Biochemist: How does a small protein grip a surface where charged side chains, already content in water, lie among exposed aromatic rings? That is the problem for a 65-residue minibinder against a DUF6301 family protein from Nocardia.

The target sequence is MENQLRLSADYDGAVRIATLAAGFDWTWYIDKDLQRFCDAAGWTITGSTKRHDALRTDLRIQSRSAKVGFVKRMFDDIYLPVTDPGDESLPWEQRQTALINTFAAVGDRLIDALGPPTRHEPGEDKAEDEALLWDRHRVWIRLEFGWREICLRLASAQWQAIADAEEKYNAGHW

The starting binder is MRYLFNFEDEDDRDLADYFRARYQGQFRRYLRREYGGYVDSRERERAAFLEFLQLMLVVYLLFYA

This is the structural model for those sequences.
């Protein structure tokens, strides 16, 4: 029995959304993009707050939700789990092993669909803050470790530039 | 100790939810650095996340405010 410790994932869903995003004509204006992207993905807008909108996805996982981030009326990313959360009753090491194995498995499927990543953020340890990035037409497609799940992020160039600046600041402070 | 986040406050919950989505990778690095990557309960993990949120509020204000 190989690779038995994994999270339940929607591999086909993750590939479909990443492929859709890669071909989408992003403007990053919420009024032009959000409903149009949701229509293409088969998603619905379910809520709104000061800092984000909530979306209902079609992914075949327990949490069929995504979050739309924006600052000062600037739409800057869509973030969603593509796996179920890990089993919190397991020891910490087993939970991290499941995340690592699942990140690799989803990553392999995205590489098959999108080709090699444009950029790899190796982090300090693969299990903890690694990311695979594809720079596409006006979007960064990111496969990331979430808190308890593997997540996909669709991000603007502004989001990525700010994230890079934040990382540089953090390296100087912690 | 001053606590910047109160989960009974709707605005603080909204900000915490946003930070959870925005900074999950950095939180994982924070856990590794400050706790050796090991947290043995939900309560301790949640407490660590609250510490992290307070640090990241400063960073967020520098770049988004």
């Amino acid at each position: 029995m190989e690779n038995q410790l994994r999270l339940s994932a929607d591999y086909d869903g993750a590939v479909r959304i990443a492929t859709l995003a890669a071909g989408f004509d992003w403007t990053w204006y919420i009024d032009k993009d959000l409903q149009r992207f949701c229509d293409a993905a088969g998603w619905t807008i379910t809520g709104s707050t000061k800092r984000h909108d909530a979306l209902r996805t079609d992914l075949r996982i327990q949490s069929r939700s995504a979050k739309v981030g924006f600052v000062k009326r600037m739409f800057d990313d869509i973030y969603l789990p593509v796996t179920d959360p890990g089993d919190e009753s397991l020891p910490w090491e087993q939970r991290q092993t499941a995340l690592i194995n699942t990140f690799a498995a989803v990553g392999d499927r995205l590489i098959d669909a999108l080709g090699p990543p444009t950029r790899h953020e190796p982090g300090e340890d693969k299990a903890e803050d690694e990311a695979l990035l594809w720079d596409r037409h006006r979007v960064w497609i990111r496969l990331e470790f979430g808190w308890r799940e593997i997540c996909l992020r669709l991000a603007s160039a502004q989001w990525q530039a700010i994230a890079d600046a934040e990382e540089k600041y953090n390296a100087g402070h912690w | 100790m001053r606590y910047l986040f109160n989960f009974e406050d709707e605005d603080d919950r909204d900000l915490a939810d946003y930070f959870r989505a925005r900074y999950q990778g950095q939180f994982r690095r924070y856990l590794r650095r400050e706790y050796g990557g090991y947290v043995d309960s939900r309560e301790r993990e949640r407490a660590a996340f609250l510490e992290f949120l307070q640090l990241m509020l400063v960073v967020y204000l520098l770049f988004y405010a």

Structural biologist: It has to pair charges and cover rings in a single pose. Every structure and verdict here is computed, with no affinity measured.

Biochemist: Round one is L15Y/R29T/G37V. Binder Leu15 rests on target Arg51, Arg29 pairs with target Glu167, and the Gly37 backbone hydrogen-bonds to target Trp92. Can this variant out-bind the start?

Structural biologist: No, it is predicted to fall far short. No reliable pose emerges, so the contacts cannot tell us why.

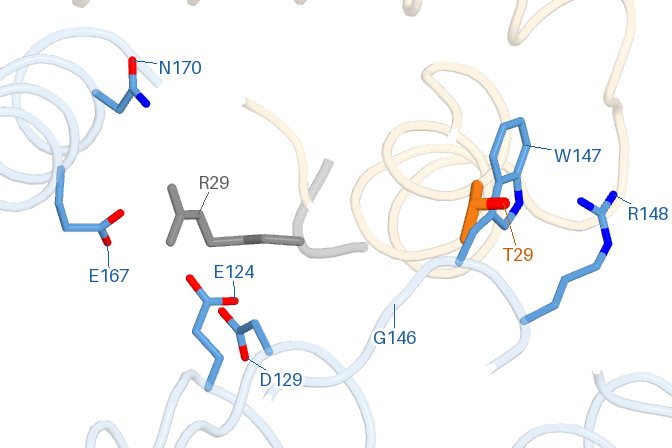
R29T laid onto the starting pose near target Glu167, with the old side chain gray, the new one orange and target residues blue. In every panel, a dashed line is a polar contact in that particular model; the description keeps to bonds found in a majority of the models.

Biochemist: Does A21S/F27I/R32H improve recognition? Ala21 touches target Tyr79 and Arg153, Phe27 lies on target Trp147, and Arg32 pairs with target Glu128 and Asp129.

Structural biologist: No, predicted recognition worsens sharply, and the binder's placement is uncertain. Giving up a ring and a positive charge together may be too much.

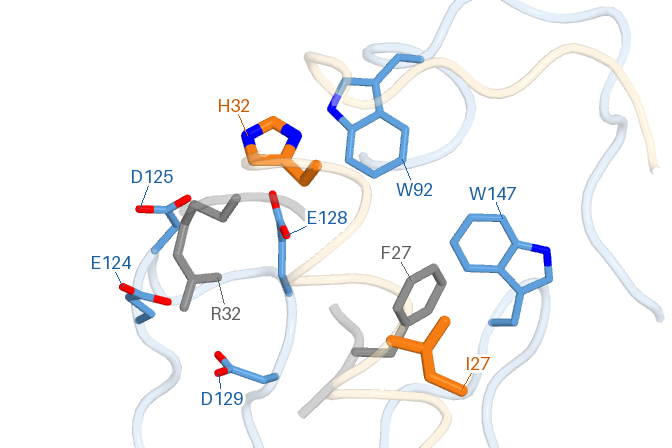
R32H and F27I with target Glu128, Asp129 and Trp147.

Biochemist: In L31V/Y38N/V58P, only Tyr38 has a steady contact to begin with, on target Trp92. Compared with the start, is binding better?

Structural biologist: Yes, predicted binding improves, making this the current lead. Val31 packs against target Trp147, Asn38 and Pro58 make no lasting contact, and binder Arg29 gains a salt bridge to target Glu124. Covering more of the tryptophan may help, though no mutation is isolated.

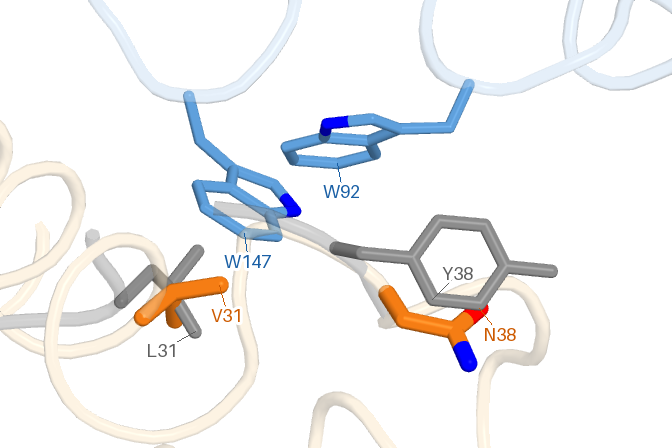
L31V and Y38N with target Trp92 and Trp147.

Biochemist: Next is L15Q/G36M/V39Y. Leu15 sits on target Arg51, while loop residues Gly36 and Val39 graze target Trp92. Can it beat the current lead?

Structural biologist: No, it trails badly in the prediction, with no dependable pose. Bulkier side chains might distort the loop, but that is conjecture.

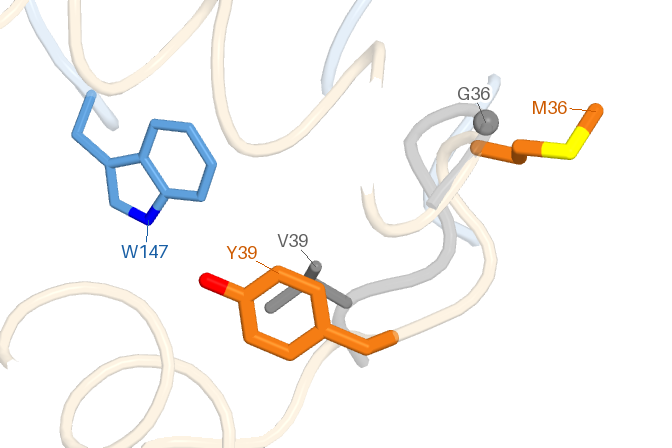
V39Y and G36M with target Trp147.

Biochemist: Does D11E/R22Y confer better recognition? Asp11 pairs with target Lys50 and Arg51, and Arg22 leans on target Trp159.

Structural biologist: No, modelled recognition is far poorer. Tyr22 packs and hydrogen-bonds with target Trp159, but Glu11 retains only target Lys50. The longer acid may be badly spaced for engaging both bases.

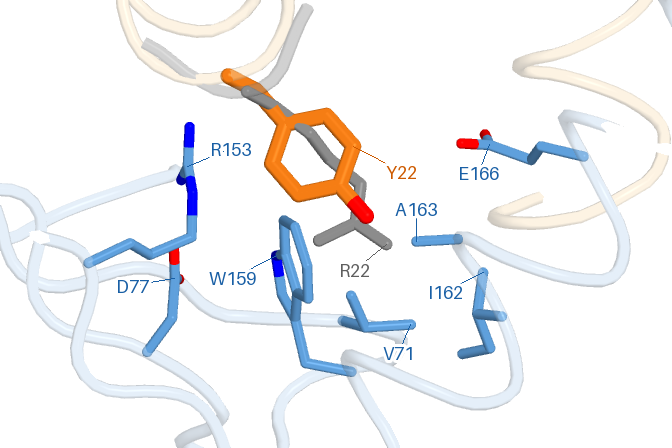
R22Y with target Arg153, Trp159 and Glu166.

Biochemist: Gln26 touches target Trp174, and Tyr30 just brushes it. Against the current lead, does Q26M/Y30W bind better?

Structural biologist: No, predicted binding is on a par. Trp30 settles on target Trp174 and Met26 on target Glu166 and Glu167, while binder Arg29 loses target Glu124. Gains and losses may cancel.

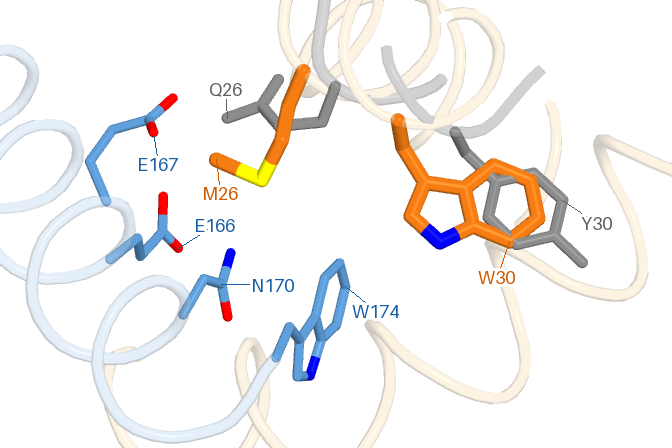
Q26M and Y30W with target Glu166, Glu167 and Trp174.

Biochemist: Can L15I/R28G/L62I out-bind the current lead? Leu15 and Leu62 touch target Arg51 and Tyr169, respectively. Arg28 lies across target Phe145 and Trp147, pairs with target Glu128, and hydrogen-bonds to target Gln96 and nearby backbone.

Structural biologist: No, it is predicted to fall short. Both isoleucines keep their partners, but Gly28 scarcely reaches target Trp147. The likely cost is the arginine, which offers packing surface, charge and hydrogen-bond donors at once.

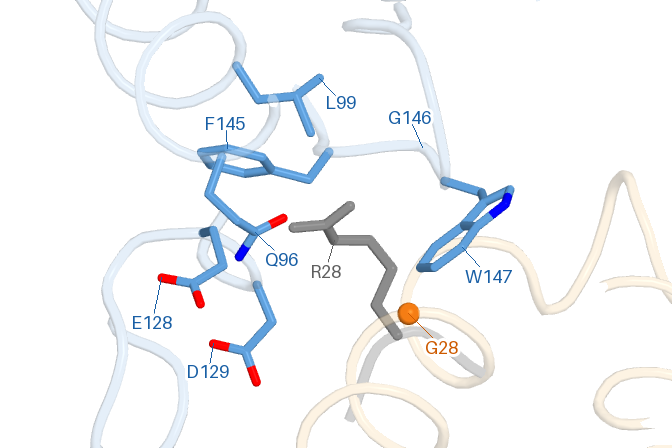
R28G with target Gln96, Glu128, Phe145 and Trp147.

Biochemist: R22K/R28M/R33W replaces that arginine, along with Arg22 on target Trp159 and Arg33, which bonds to target Glu124 and the Trp174 backbone. Does recognition improve?

Structural biologist: No, computed recognition worsens. Met28 packs on target Glu128 and Trp147, Trp33 meets target Trp174, and Lys22 makes only glancing contact. Packing alone apparently cannot replace the arginines' polar bonds.

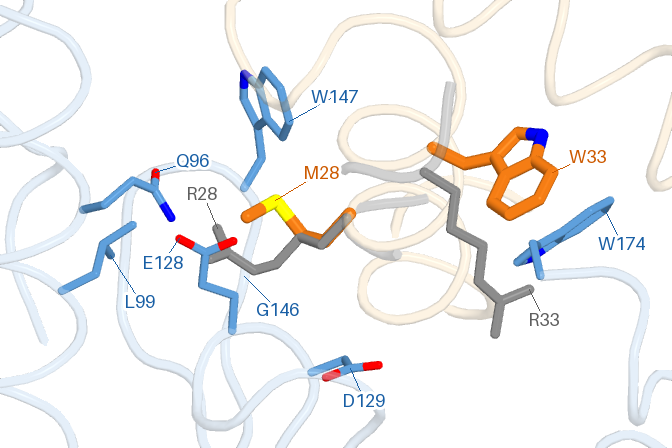
R28M and R33W with target Glu128, Trp147 and Trp174.

Biochemist: Now Q24D/G25R. Gln24 lies against target Gly146 and Trp147, and Gly25 hardly touches target Asp129 and Phe145. Is binding better than the current lead's?

Structural biologist: Yes, predicted binding improves, and both mutations carry forward. Arg25 pairs with target Glu121 and hydrogen-bonds to the target's Asp129 backbone. Asp24 keeps the old contacts and adds a hydrogen bond to target Tyr79. These bonds seemingly outweigh the like charges nearby, target Arg142 and Glu149.

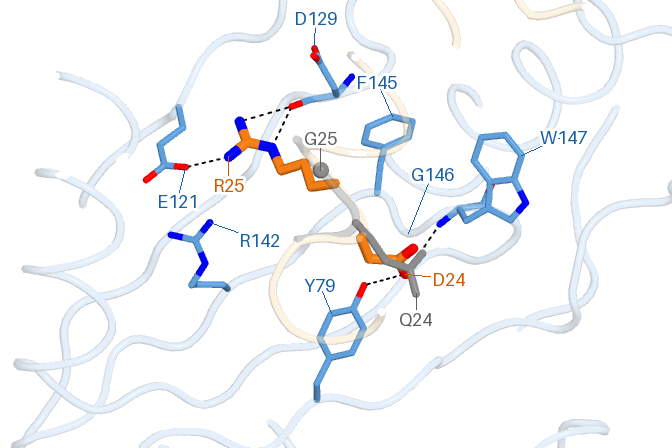
Q24D and G25R with target Tyr79, Glu121, Asp129 and Trp147.

Biochemist: Tyr18 packs against target Arg51, and Leu61 has no steady partner. Can Y18R/L61V outdo the current lead?

Structural biologist: No, it is expected to bind less well. Arg18 moves to target His52, Val61 stays out of contact, and binder Asp11 loses target Arg51. A ring probably suits that arginine better than another positive charge.

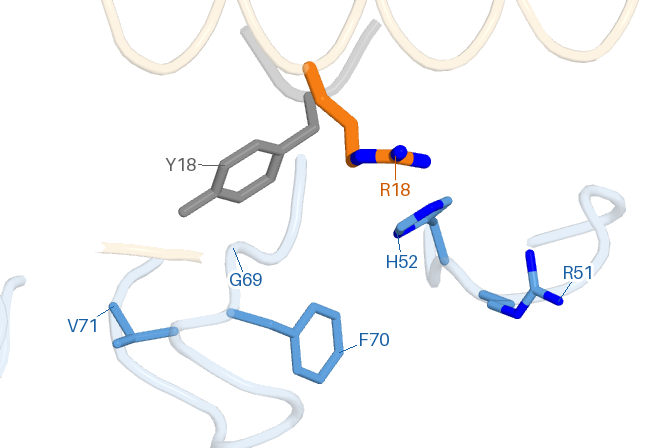
Y18R with target Arg51 and His52.

Biochemist: Does Y18R/V39L/Y64R improve recognition? Besides Tyr18 on target Arg51, it changes Val39, which skims target Trp147, and Tyr64, on target Val71 and Ile162.

Structural biologist: No, predicted recognition declines. Leu39 packs on target Trp147 and Arg64 adds salt bridges to target Asp76 and Glu166. However, Arg18 sits near target Arg51 and binder Asp14 lets go of target Thr49, so repulsion may outweigh the gains.

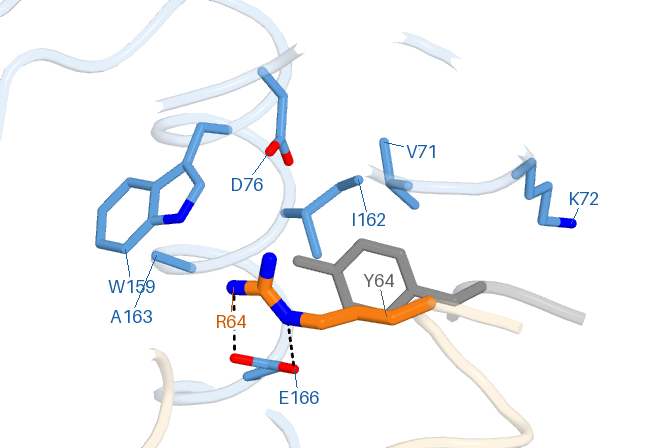
Y64R with target Val71, Asp76, Ile162 and Glu166.

Biochemist: Consider D11L/D14E/D24Y. Asp11 and Asp14 both pair with target Arg51, and Asp24 hydrogen-bonds to target Tyr79 and the Trp147 backbone. How does binding compare with the current lead's?

Structural biologist: Predicted binding drops steeply. Leu11 barely reaches target Arg51, Glu14 only rests on target Thr49, and Tyr24 packs without either hydrogen bond. Even the glutamate loses its salt bridge, suggesting that reach matters as well as charge.

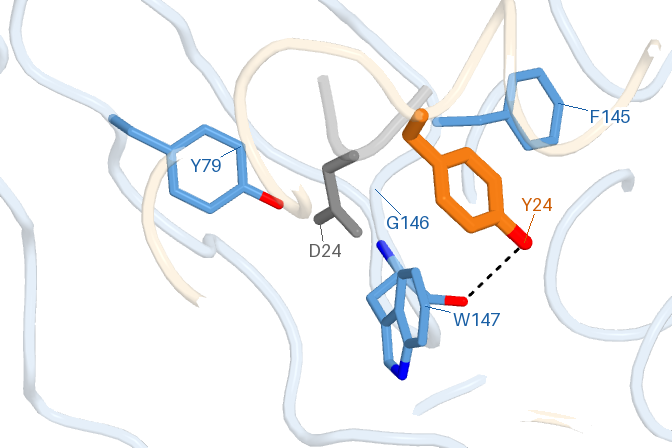
D24Y with target Tyr79, Gly146 and Trp147.

Biochemist: Leu15 and Tyr18 both touch target Arg51. Can L15I/Y18R out-bind the current lead?

Structural biologist: No, it falls short in the model. Ile15 loses contact, Arg18 lies near target Arg51, and binder Asp11 loses both salt bridges. Like charges plausibly unsettle this patch.

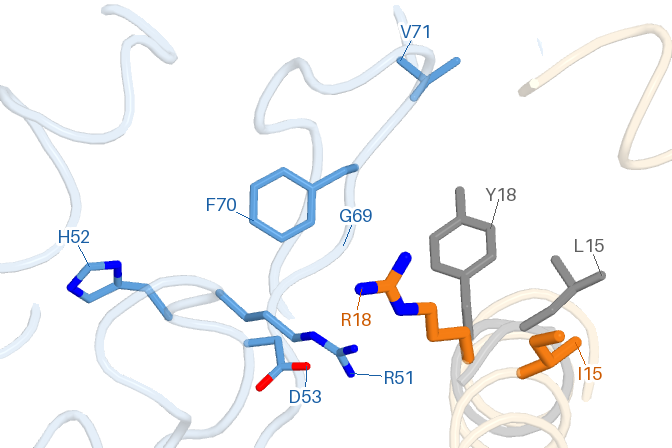
Y18R and L15I with target Arg51 and His52.

Biochemist: Does V31N/F52H/L62A improve recognition? Val31 covers target Trp92 and Trp147, Phe52 target Trp174, and Leu62 target Tyr169.

Structural biologist: No, predicted recognition is much worse, with no trustworthy pose. Stripping hydrophobic surface from all three sites could harm the interface or the fold.

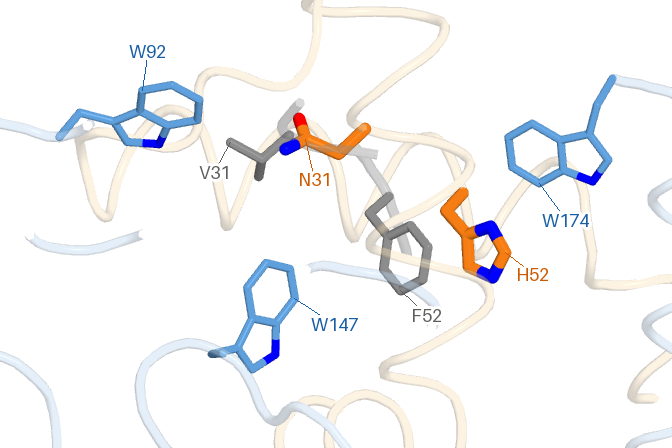
V31N and F52H with target Trp92, Trp147 and Trp174.

Biochemist: Next, R42P/V59P/F63H. Arg42 pairs with target Glu88, while Val59 and Phe63 lie along the target helix bearing Glu166 and Tyr169. Is binding improved over the current lead?

Structural biologist: No, computed binding is about level. Pro42 has no steady contact, Pro59 keeps target Tyr169, and His63 keeps only target Ile162. Binder Arg29 and Tyr30 gain target Trp174, but the contacts hardly explain tolerating two helical prolines.

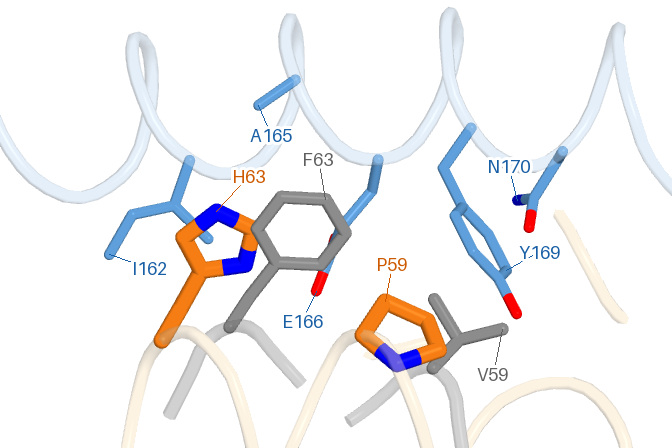
F63H and V59P with target Ile162, Glu166 and Tyr169.

Biochemist: Can Y18W/R32I/Y64F beat the current lead? Tyr18 sits on target Arg51, Arg32 pairs with target Glu124, Glu128 and Asp129, and Tyr64 touches target Val71 and Ile162.

Structural biologist: Yes, it is predicted to, and it becomes the current lead. Trp18 and Phe64 keep those partners. Ile32 packs on target Trp92, Lys126 and Ala127, while binder Arg25 now pairs with target Asp129. The broader ring or the new nonpolar contact may help, but credit cannot be divided.

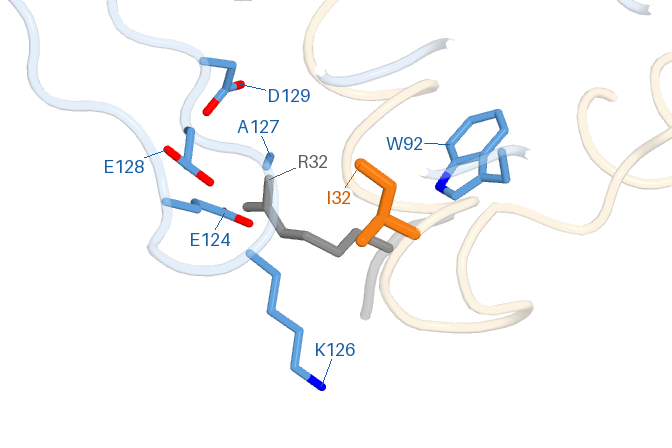
R32I with target Trp92, Lys126, Ala127 and Asp129.

Biochemist: W18R/I32R replaces the tryptophan on target Arg51 and the isoleucine on target Trp92. Does recognition improve?

Structural biologist: No, modelled recognition worsens greatly. Arg18 only grazes target Arg51, and binder Asp14 loses contacts there. Arg32 pairs with target Glu93 and Glu128 but nears target Lys126. Since earlier leads tolerate Arg32, I suspect Arg18 more.

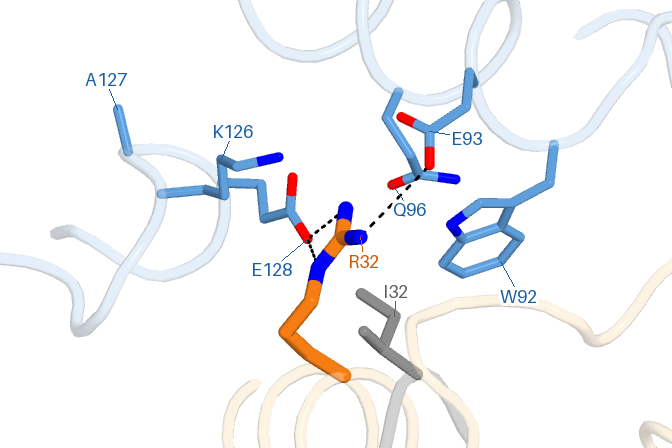
I32R with target Trp92, Glu93, Lys126 and Glu128.

Biochemist: With Trp18 on target Arg51 and Val39 on target Trp147, does W18N/V39E bind better than the current lead?

Structural biologist: No, predicted binding declines. Asn18 merely brushes target Val68, and Glu39 leaves target Trp147. Asparagine is neutral, so losing the ring may matter even without repulsion, though Glu39 could share the blame.

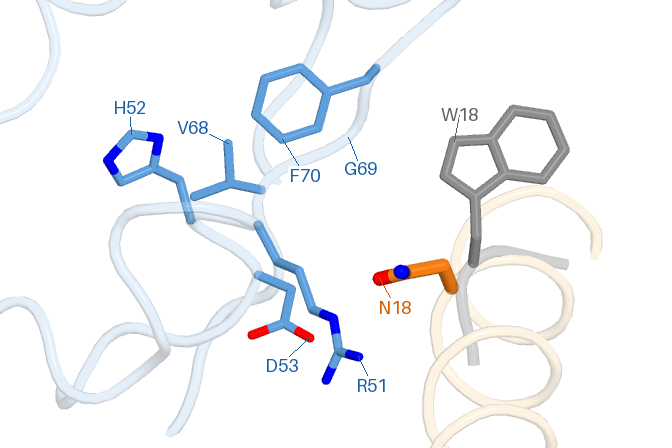
W18N with target Arg51, His52 and Val68.

Biochemist: Which design is best overall?

Structural biologist: The one combining L31V/Y38N/V58P, Q24D/G25R and Y18W/R32I/Y64F. Its interface is confidently modelled, and it is predicted to bind far better than the start.

Its sequence is MRYLFNFEDEDDRDLADWFRARYDRQFRRYVIREYGGNVDSRERERAAFLEFLQLMLPVYLLFFA

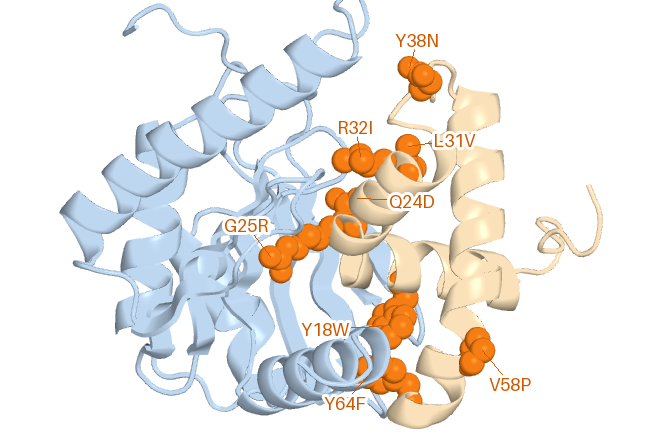
The final complex, with the target pale blue, the binder pale orange and side chains that differ from the start as orange spheres.

Biochemist: So what does this target want from a binder?

Structural biologist: Around target Lys50 and Arg51, the predictions favor aspartates at binder positions 11 and 14, with an aromatic ring at 18. In the centre they favor Asp24 bonding to target Tyr79, Arg25 facing target Glu121 and Asp129, and Arg28 across target Phe145 and Trp147. Nonpolar binder residues 27, 31 and 39 cover target Trp147, and Ile32 meets target Trp92. Binder Leu62, Phe63 and Phe64 add hydrophobic packing around target Ile162 and Tyr169, though position 63 appears forgiving.

They argue against arginine at binder position 18, lengthening or removing those aspartates, replacing Arg28, and putting polar groups on the target's tryptophans. Because the mutations come in groups, each preference remains an inference.